# Side-chain replacements in a nanobody against a Sel1 repeat family protein

The target is a bacterial Sel1 repeat family protein: MSGRGALVTNRFGWRWLLAAMMVLLSCPFSSAFADPSSRHQLQALAGQGDANAQWMLGQALLTGSLGETDEAEAVRWLQLAADQGHVLAQRDMGMLYEQGQGVTQDVLEAFFWYSLASRQDSSRARLRRDALAAMLTVEQHEAIAARLKGWRPRK

The starting nanobody, numbered sequentially along its chain, is: QVQLVESGGGLVQAGGSLRLSCAASGFTSSIKSMWWYRQAPGKEREWVAAINSRSGRTWYADSVKGRFTISRDNAKNTVYLQMNSLKPEDTAVYYCNVLTPFTSPGDWDYWGQGTQVTVSA

Here is the predicted structure of the unmutated complex.
Amino acid sequence: MSGRGALVTNRFGWRWLLAAMMVLLSCPFSSAFADPSSRHQLQALAGQGDANAQWMLGQALLTGSLGETDEAEAVRWLQLAADQGHVLAQRDMGMLYEQGQGVTQDVLEAFFWYSLASRQDSSRARLRRDALAAMLTVEQHEAIAARLKGWRPRK
Amino acid sequence: QVQLVESGGGLVQAGGSLRLSCAASGFTSSIKSMWWYRQAPGKEREWVAAINSRSGRTWYADSVKGRFTISRDNAKNTVYLQMNSLKPEDTAVYYCNVLTPFTSPGDWDYWGQGTQVTVSA
């Protein structure tokens, strides 16, 4: 029996949405992660391997929402989340490789990460993947297909 | 604010031609490539063509190869899509797309509002 992504559905599921909305509507932290204690908590969770925290930290390092940017460090955190199968981190890794932001531009790597995110119904990743597919040789398509076939999320 | 403005759509008979334009403003120094996508009624948006602004290299979806030509005027920050030998299945809203560096959530890609192309039999 193939593992149908109950975790992916629950990630976008109404339970998390309702809980997050209630906290945000009543919480003084609704405006950002500028609070030092929130930053430390995020960094601690990311360091413990929490994929959502790794993705959030990577995003914050790209945008400067925690006070500073560091694109190379953002890539490292996003890579860790993407390796665990985090769909938004996989999309973001595809985008960063496509643009050469925080990494050297690499269309093959971008195509790989967008393809993984597309498996989990990321429509933005699909649109990017389809454009990149026309830029690859047959040999490159075969190499990425083999890599995708053998890919599994890590812990 | 960053803006993409498409123009040049319209109604045309099968076999006819149209030329679409997409003018970019507000972030031109970061743009490396520009894309055309289209969305037919009841279908998902699909990629049509791309151009690399630095090398000028172009790519096309198989369904339009040989009929459509993408080009760019770097001085005007404008990309064009010349559409020849139009078929009824080319009927869609055509969208221009660019990517920018990821500096805000949700601001890493930009789309125009689209221009309607209708090809009658």
């Amino acid at each position: 029996m193939s593992g149908r992504g109950a975790l992916v559905t629950n990630r976008f599921g109404w339970r998390w949405l309702l809980a997050a909305m209630m906290v945000l509507l009543s919480c003084p932290f609704s405006s950002a992660f500028a609070d030092p204690s929130s930053r430390h908590q995020l960094q601690a969770l990311a360091g413990q391997g929490d994929a959502n925290a790794q993705w959030m930290l990577g995003q914050a390092l790209l945008t400067g929402s925690l006070g500073e940017t560091d694109e190379a460090e953002a890539v490292r955190w996003l890579q860790l989340a993407a390796d665990q199968g985090h769909v938004l981190a996989q999309r973001d890794m595809g985008m960063l490789y496509e643009q050469g932001q925080g990494v050297t531009q690499d269309v093959l790597e971008a195509f790989f990460w967008y393809s993984l995110a597309s498996r989990q119904d990321s429509s933005r990743a699909r649109l990017r993947r389809d454009a990149l597919a026309a830029m690859l040789t047959v040999e490159q398509h075969e190499a990425i297909a083999a890599r995708l076939k053998g890919w599994r999320p890590r812990k | 604010q960053v803006q993409l403005v498409e123009s040049g759509g319209g109604l045309v008979q099968a076999g006819g031609s149209l030329r679409l334009s997409c003018a970019a403003s507000g972030f031109t120094s970061s743009i490396k490539s520009m894309w055309w996508y289209r969305q037919a009624p009841g279908k998902e948006r699909e990629w049509v063509a791309a151009i690399n602004s630095r090398s000028g290299r172009t790519w096309y979806a198989d369904s339009v190869k040989g009929r459509f030509t993408i080009s760019r005027d770097n001085a005007k920050n404008t990309v064009y899509l010349q559409m020849n030998s139009l078929k009824p299945e080319d009927t869609a809203v055509y969208y221009c797309n660019v990517l920018t560096p990821f500096t805000s959530p949700g601001d890493w890609d930009y789309w125009g509002q689209g221009t309607q192309v209708t090809v009658s039999a």

All structures and outcomes here are computed predictions, not measurements of affinity.

## W35R and D109V

The first mutant combines W35R and D109V, and its predicted hold on the target is far looser, with no reliable pose. In the starting binder, W35 in CDR1 rests against target R128, and D109 in CDR3 forms a salt bridge with target R124. Adding a positive charge and removing a negative one near these arginines is plausibly unfavorable, although the two effects cannot be separated.

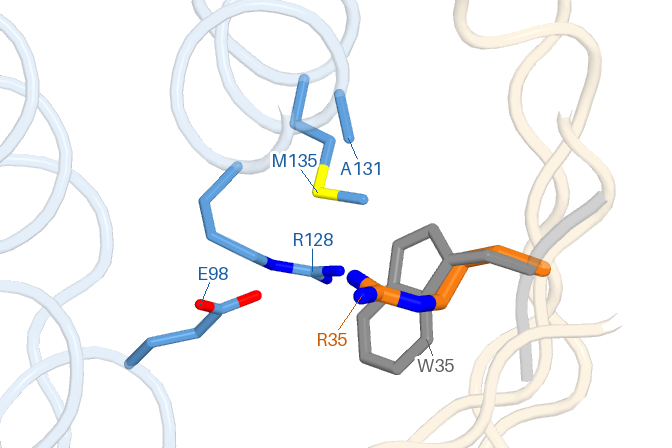
W35R overlaid on the earlier pose near target E98, R128, A131 and M135, with the old side chain gray, the new one orange and target residues blue. In every panel, a dashed line is a polar contact in that particular model; the text follows the consensus of the predictions, so the two can differ.

## F102S and D109H

What F102S and D109H do together is sharply reduce predicted binding. Binder F102, in CDR3, lies against target Q59, L62 and M95, and its backbone hydrogen-bonds to target Q101. Serine offers much less nonpolar surface, and histidine lacks the negative charge that pairs with target R124. Either could explain why the model cannot place this mutant with confidence.

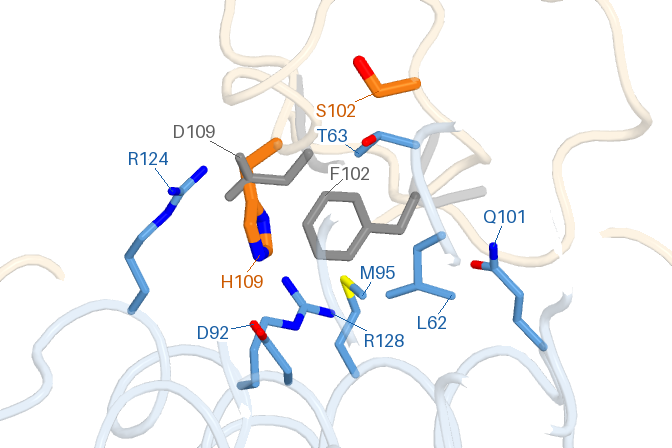
F102S and D109H overlaid on the earlier pose, with target L62, M95, Q101, R124 and R128.

## T100D

With T100D, the modelled complex seems much more loosely bound, and its arrangement is uncertain. Binder T100, in CDR3, hydrogen-bonds to target Q99 through its backbone. Aspartate could make the same bond, so the contacts do not explain the loss; a charge here may disturb the loop.

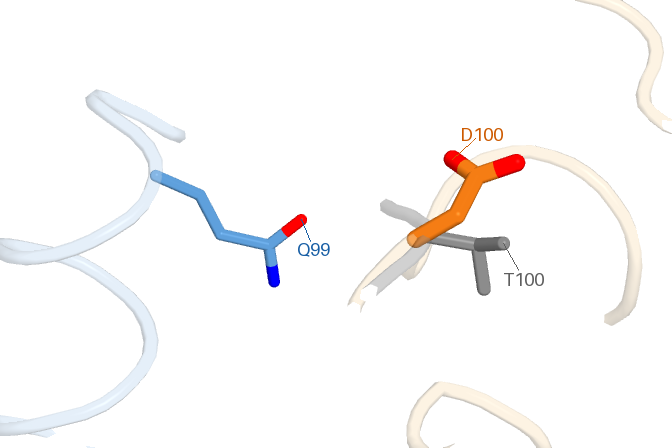
T100D overlaid on the earlier pose, beside target Q99.

## L99Q and F102Y

Predicted engagement of the L99Q and F102Y mutant fades markedly, leaving no dependable pose. Binder L99, in CDR3, nestles against target E98, Q99 and R128, while binder F102 covers target L62 and M95. Both replacements introduce polar groups that may be costly to bury, but neither can be singled out.

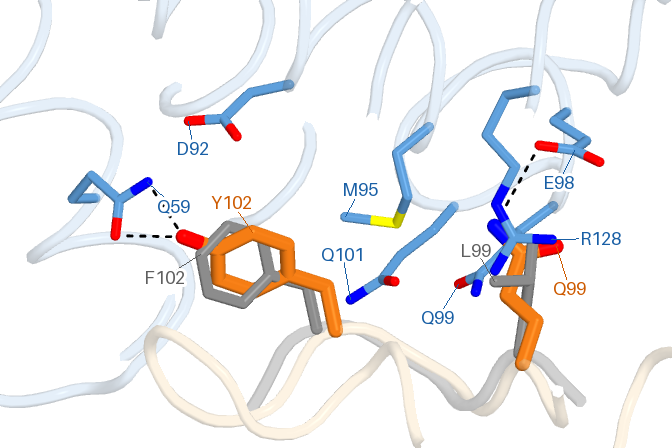
L99Q and F102Y, with target Q59, M95, E98, Q99, Q101 and R128.

## N97W

Checked computationally, N97W looks like a major downgrade. Binder N97, at the base of CDR3, hydrogen-bonds to target R128. Tryptophan is much larger and has no side-chain oxygen to accept that bond, which probably explains why no convincing complex emerges.

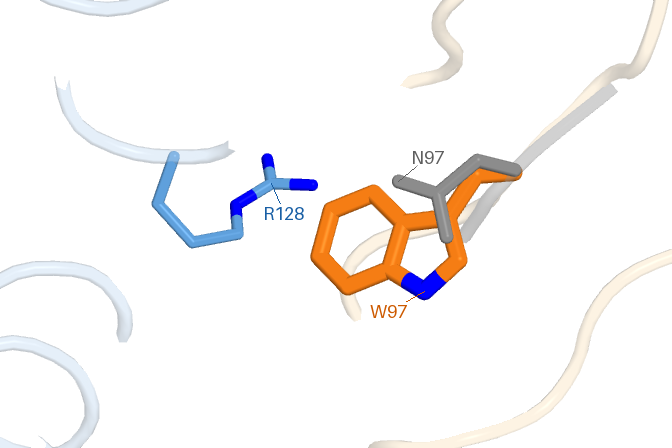
N97W overlaid on the earlier pose, beside target R128.

## D109A

For D109A, the computed verdict is strongly detrimental, with no trustworthy pose. This mutant removes the binder's carboxylate opposite target R124 and changes nothing else. Alanine is unlikely to clash, so the result suggests that this arginine needs an acidic partner.

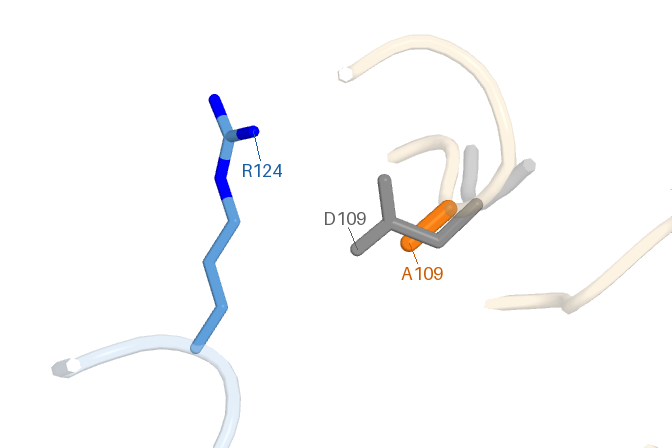
D109A, beside target R124.

## N97K

The next replacement is N97K, and the predicted hold is far looser, with the binder's placement unresolved. Lysine puts a positive charge where asparagine hydrogen-bonds to target R128. Together with the tryptophan mutant, this suggests that the site prefers a short side chain bearing oxygen. The starting design remains the current lead.

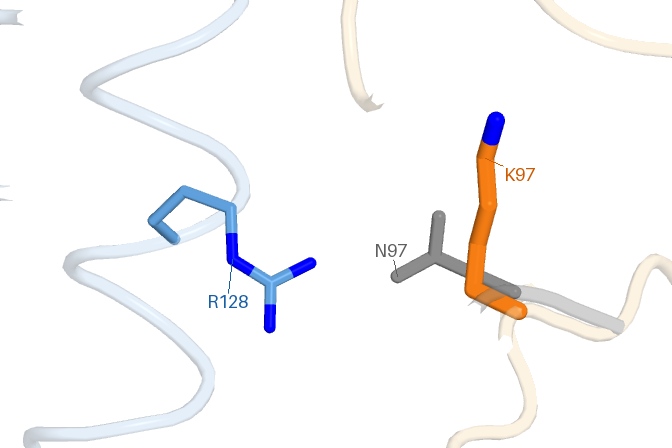
N97K overlaid on the earlier pose, beside target R128.

## F102M

The effect of F102M is to boost predicted binding. Methionine keeps the packing against target L62 and M95 and the backbone bond to target Q101, although it gives up the contact with target Q59. Nearby, the backbone of binder G106 gains a hydrogen bond to target R124. A flexible, nonpolar side chain may let the loop settle better than a rigid ring does. This mutant becomes the current lead, and F102M is carried forward.

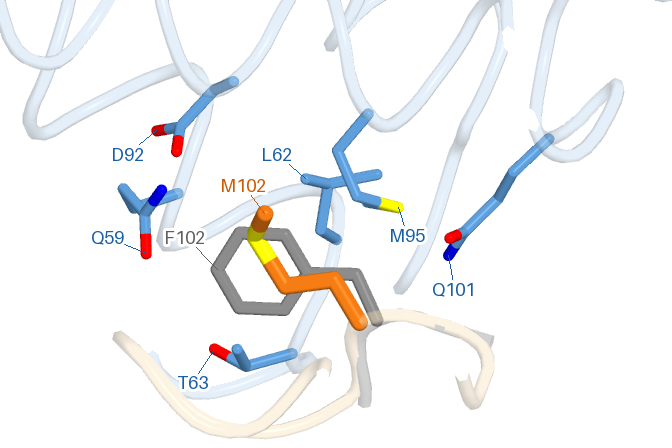
F102M, with target Q59, L62, T63, D92, M95 and Q101.

## T100P

With T100P, the complex is predicted to be much more loosely bound than the current lead, and no credible pose is found. Proline has no amide hydrogen and restricts the binder's backbone, just where that backbone bonds to target Q99. A distorted loop or a lost hydrogen bond is a likely cause.

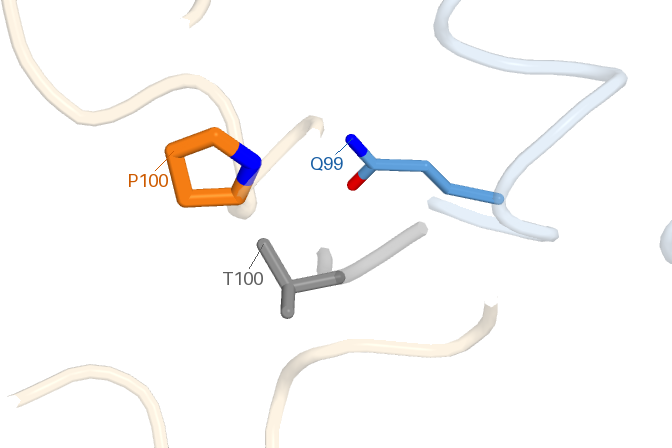
T100P, beside target Q99.

## N97D and D109G

In the N97D and D109G mutant, predicted engagement with the target fades. Binder G109 only grazes target R124, and binder D97 takes over the salt bridge in place of the former hydrogen bond to target R128. The pose shifts: framework residue Y37 loses its hydrogen bonds to target R128 and the L127 backbone, and binder G106 loses its bond to target R124.

Binder W35 and M102 gain packing against target L127 and L96, respectively, apparently without making up the difference. The relocated acid may explain why a pose survives here but not with D109A. The current lead is unchanged.

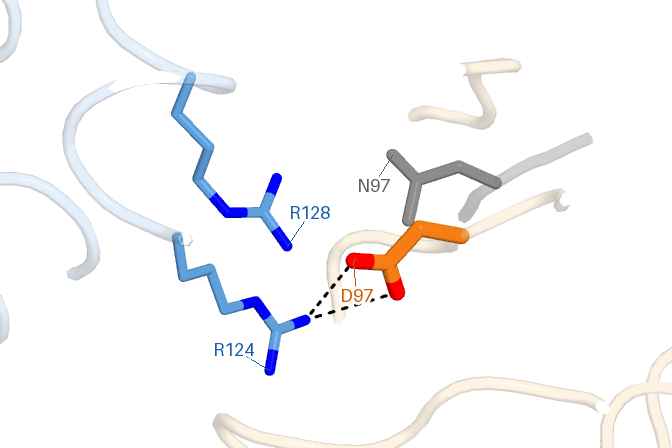
N97D, with target R124 and R128.

## W59I

In silico, W59I looks like a substantial downgrade. Binder W59, in CDR2, spans target A134 and M135, whereas isoleucine reaches only M135. The binder also loses the backbone hydrogen bond from R45 to target R126 and the packing of L99 against target E98. The broad indole ring therefore seems to help seat the binder well beyond its immediate contacts.

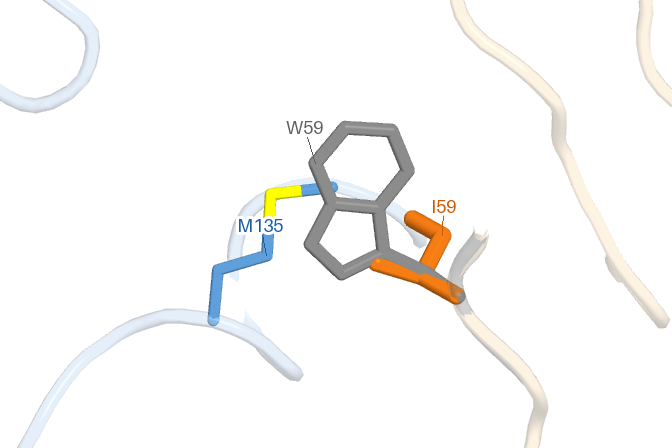
W59I beside target M135, with the old binder overlaid on the new pose.

## L99Y

The L99Y mutant is predicted to be severely impaired and cannot be placed reliably. Binder L99 fits among the side chains of target E98, Q99 and R128, which are polar at their tips but have nonpolar stems. Tyrosine's long ring and hydroxyl probably suit this space less well than a compact aliphatic group.

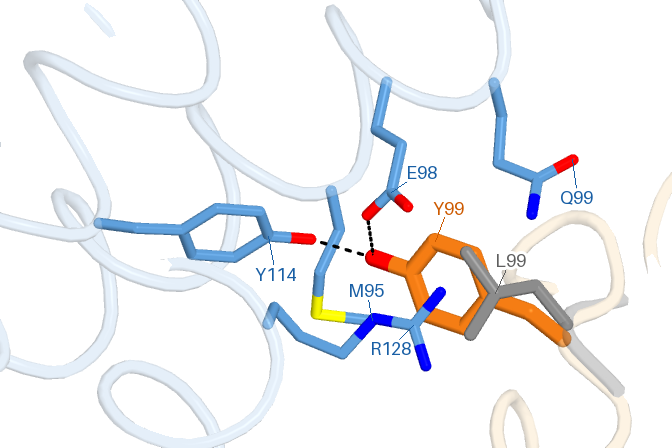
L99Y, with target M95, E98, Q99, Y114 and R128.

## L99Q and W108K

Pairing L99Q with W108K makes the predicted hold far looser and leaves the pose undetermined. In the current lead, CDR3 residue W108 lies against target R91, M95, R124 and R128. Lysine trades an aromatic face, well suited to arginines, for a charge likely to repel them. However, L99Q also appears in an earlier unfavorable pair, so the loss cannot be assigned to W108K alone.

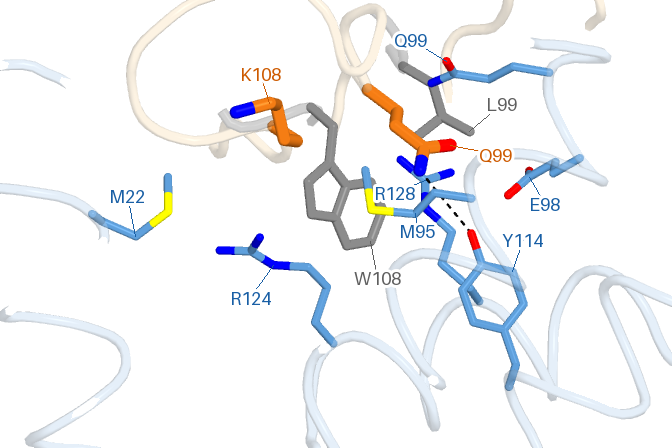
L99Q and W108K, with target M95, E98, Q99, R124 and R128.

## A50S

What A50S does, according to the model, is strengthen binding. The position lies in CDR2 at the margin of the interface, where alanine just brushes target M135 and serine just brushes target A131. No new hydrogen bond to the target appears, and the contacts do not account for the gain. A50S joins F102M in the current lead.

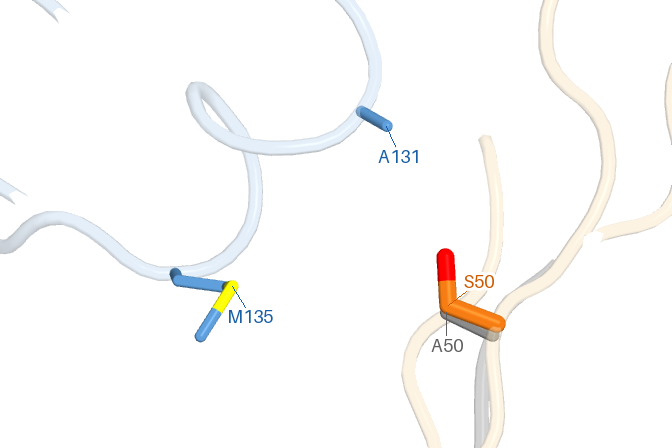
A50S, with target A131 and M135.

## T100A and D107E

With T100A and D107E, the modelled complex seems more tightly bound. Binder A100 keeps the backbone hydrogen bond to target Q99, so the threonine hydroxyl appears dispensable. Binder position 107, also in CDR3, has no persistent target contact with either acid.

Relative to the current lead, binder L99 picks up packing against target Q99, and binder M102 exchanges a contact with target D92 for contacts with Q59 and T63. This suggests a subtle resettling of CDR3, which cannot be credited to either replacement alone. Both are carried forward.

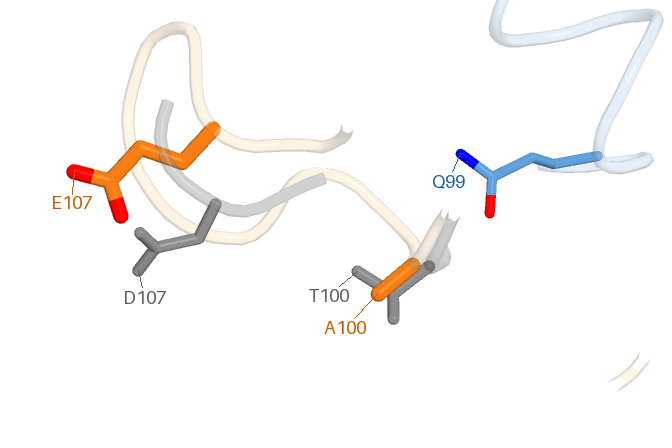
T100A and D107E, with target Q99 drawn and the old binder overlaid on the new pose.

## G106I

Predicted engagement of the G106I mutant weakens relative to the current lead. The backbone hydrogen bond from this CDR3 glycine to target R124 gives way to a glancing contact. Binder M102 moves from target Q59 and T63 to D92 and L96, and binder W108 loses its packing against target R128. Glycine probably permits a loop shape that branched isoleucine resists, and the replacement is not kept.

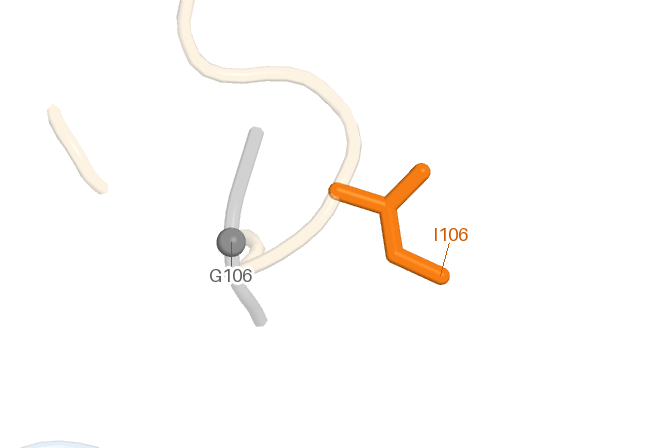
G106I, with no target residue close enough to be drawn.

## The final design

The best design overall carries A50S, T100A, F102M and D107E. It is predicted to bind far better than the starting nanobody, with a confidently modelled interface.

Its sequence is: QVQLVESGGGLVQAGGSLRLSCAASGFTSSIKSMWWYRQAPGKEREWVASINSRSGRTWYADSVKGRFTISRDNAKNTVYLQMNSLKPEDTAVYYCNVLAPMTSPGEWDYWGQGTQVTVSA

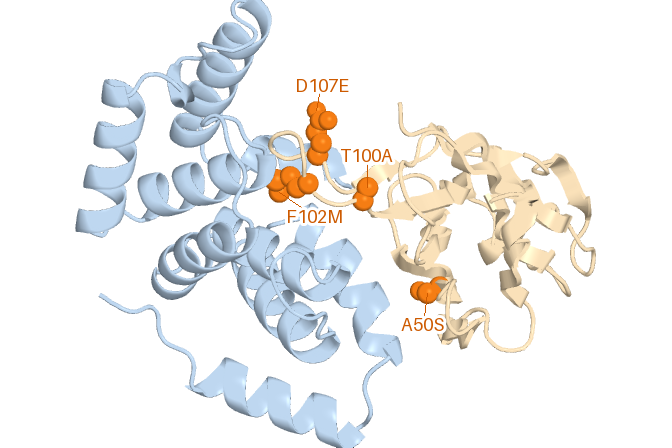
The whole final complex, with the target pale blue, the binder pale orange and the side chains that differ from the start as orange spheres.

## What the target wants from a binder

The predictions favor a binder that complements the target's helical arginines with acids, hydrogen-bond partners and aromatic faces. Target R124 pairs with the carboxylate of binder D109 and the backbone of G106. Target R128 hydrogen-bonds to binder N97 and Y37 and is flanked by binder W35, L99 and W108. Framework residues E44 and R45 engage target R126, and Y37, R45 and W111 surround target L127, although these framework positions are not varied here.

Elsewhere, the predictions favor nonpolar side chains of the appropriate shape: leucine at binder position 99, flexible methionine at 102 against target L62 and M95, and tryptophan at 59 over target A134 and M135, beside binder W47. They also favor serine at binder position 50, a small neutral residue at 100 and glycine at 106. Alanine at 100 and glutamate at 107 are supported only as a pair.

The models argue against positive charge near the target's arginines, loss of the acid at binder position 109, bulky replacements at 97, 99 or 106, aspartate or proline at 100, and the smaller isoleucine at 59.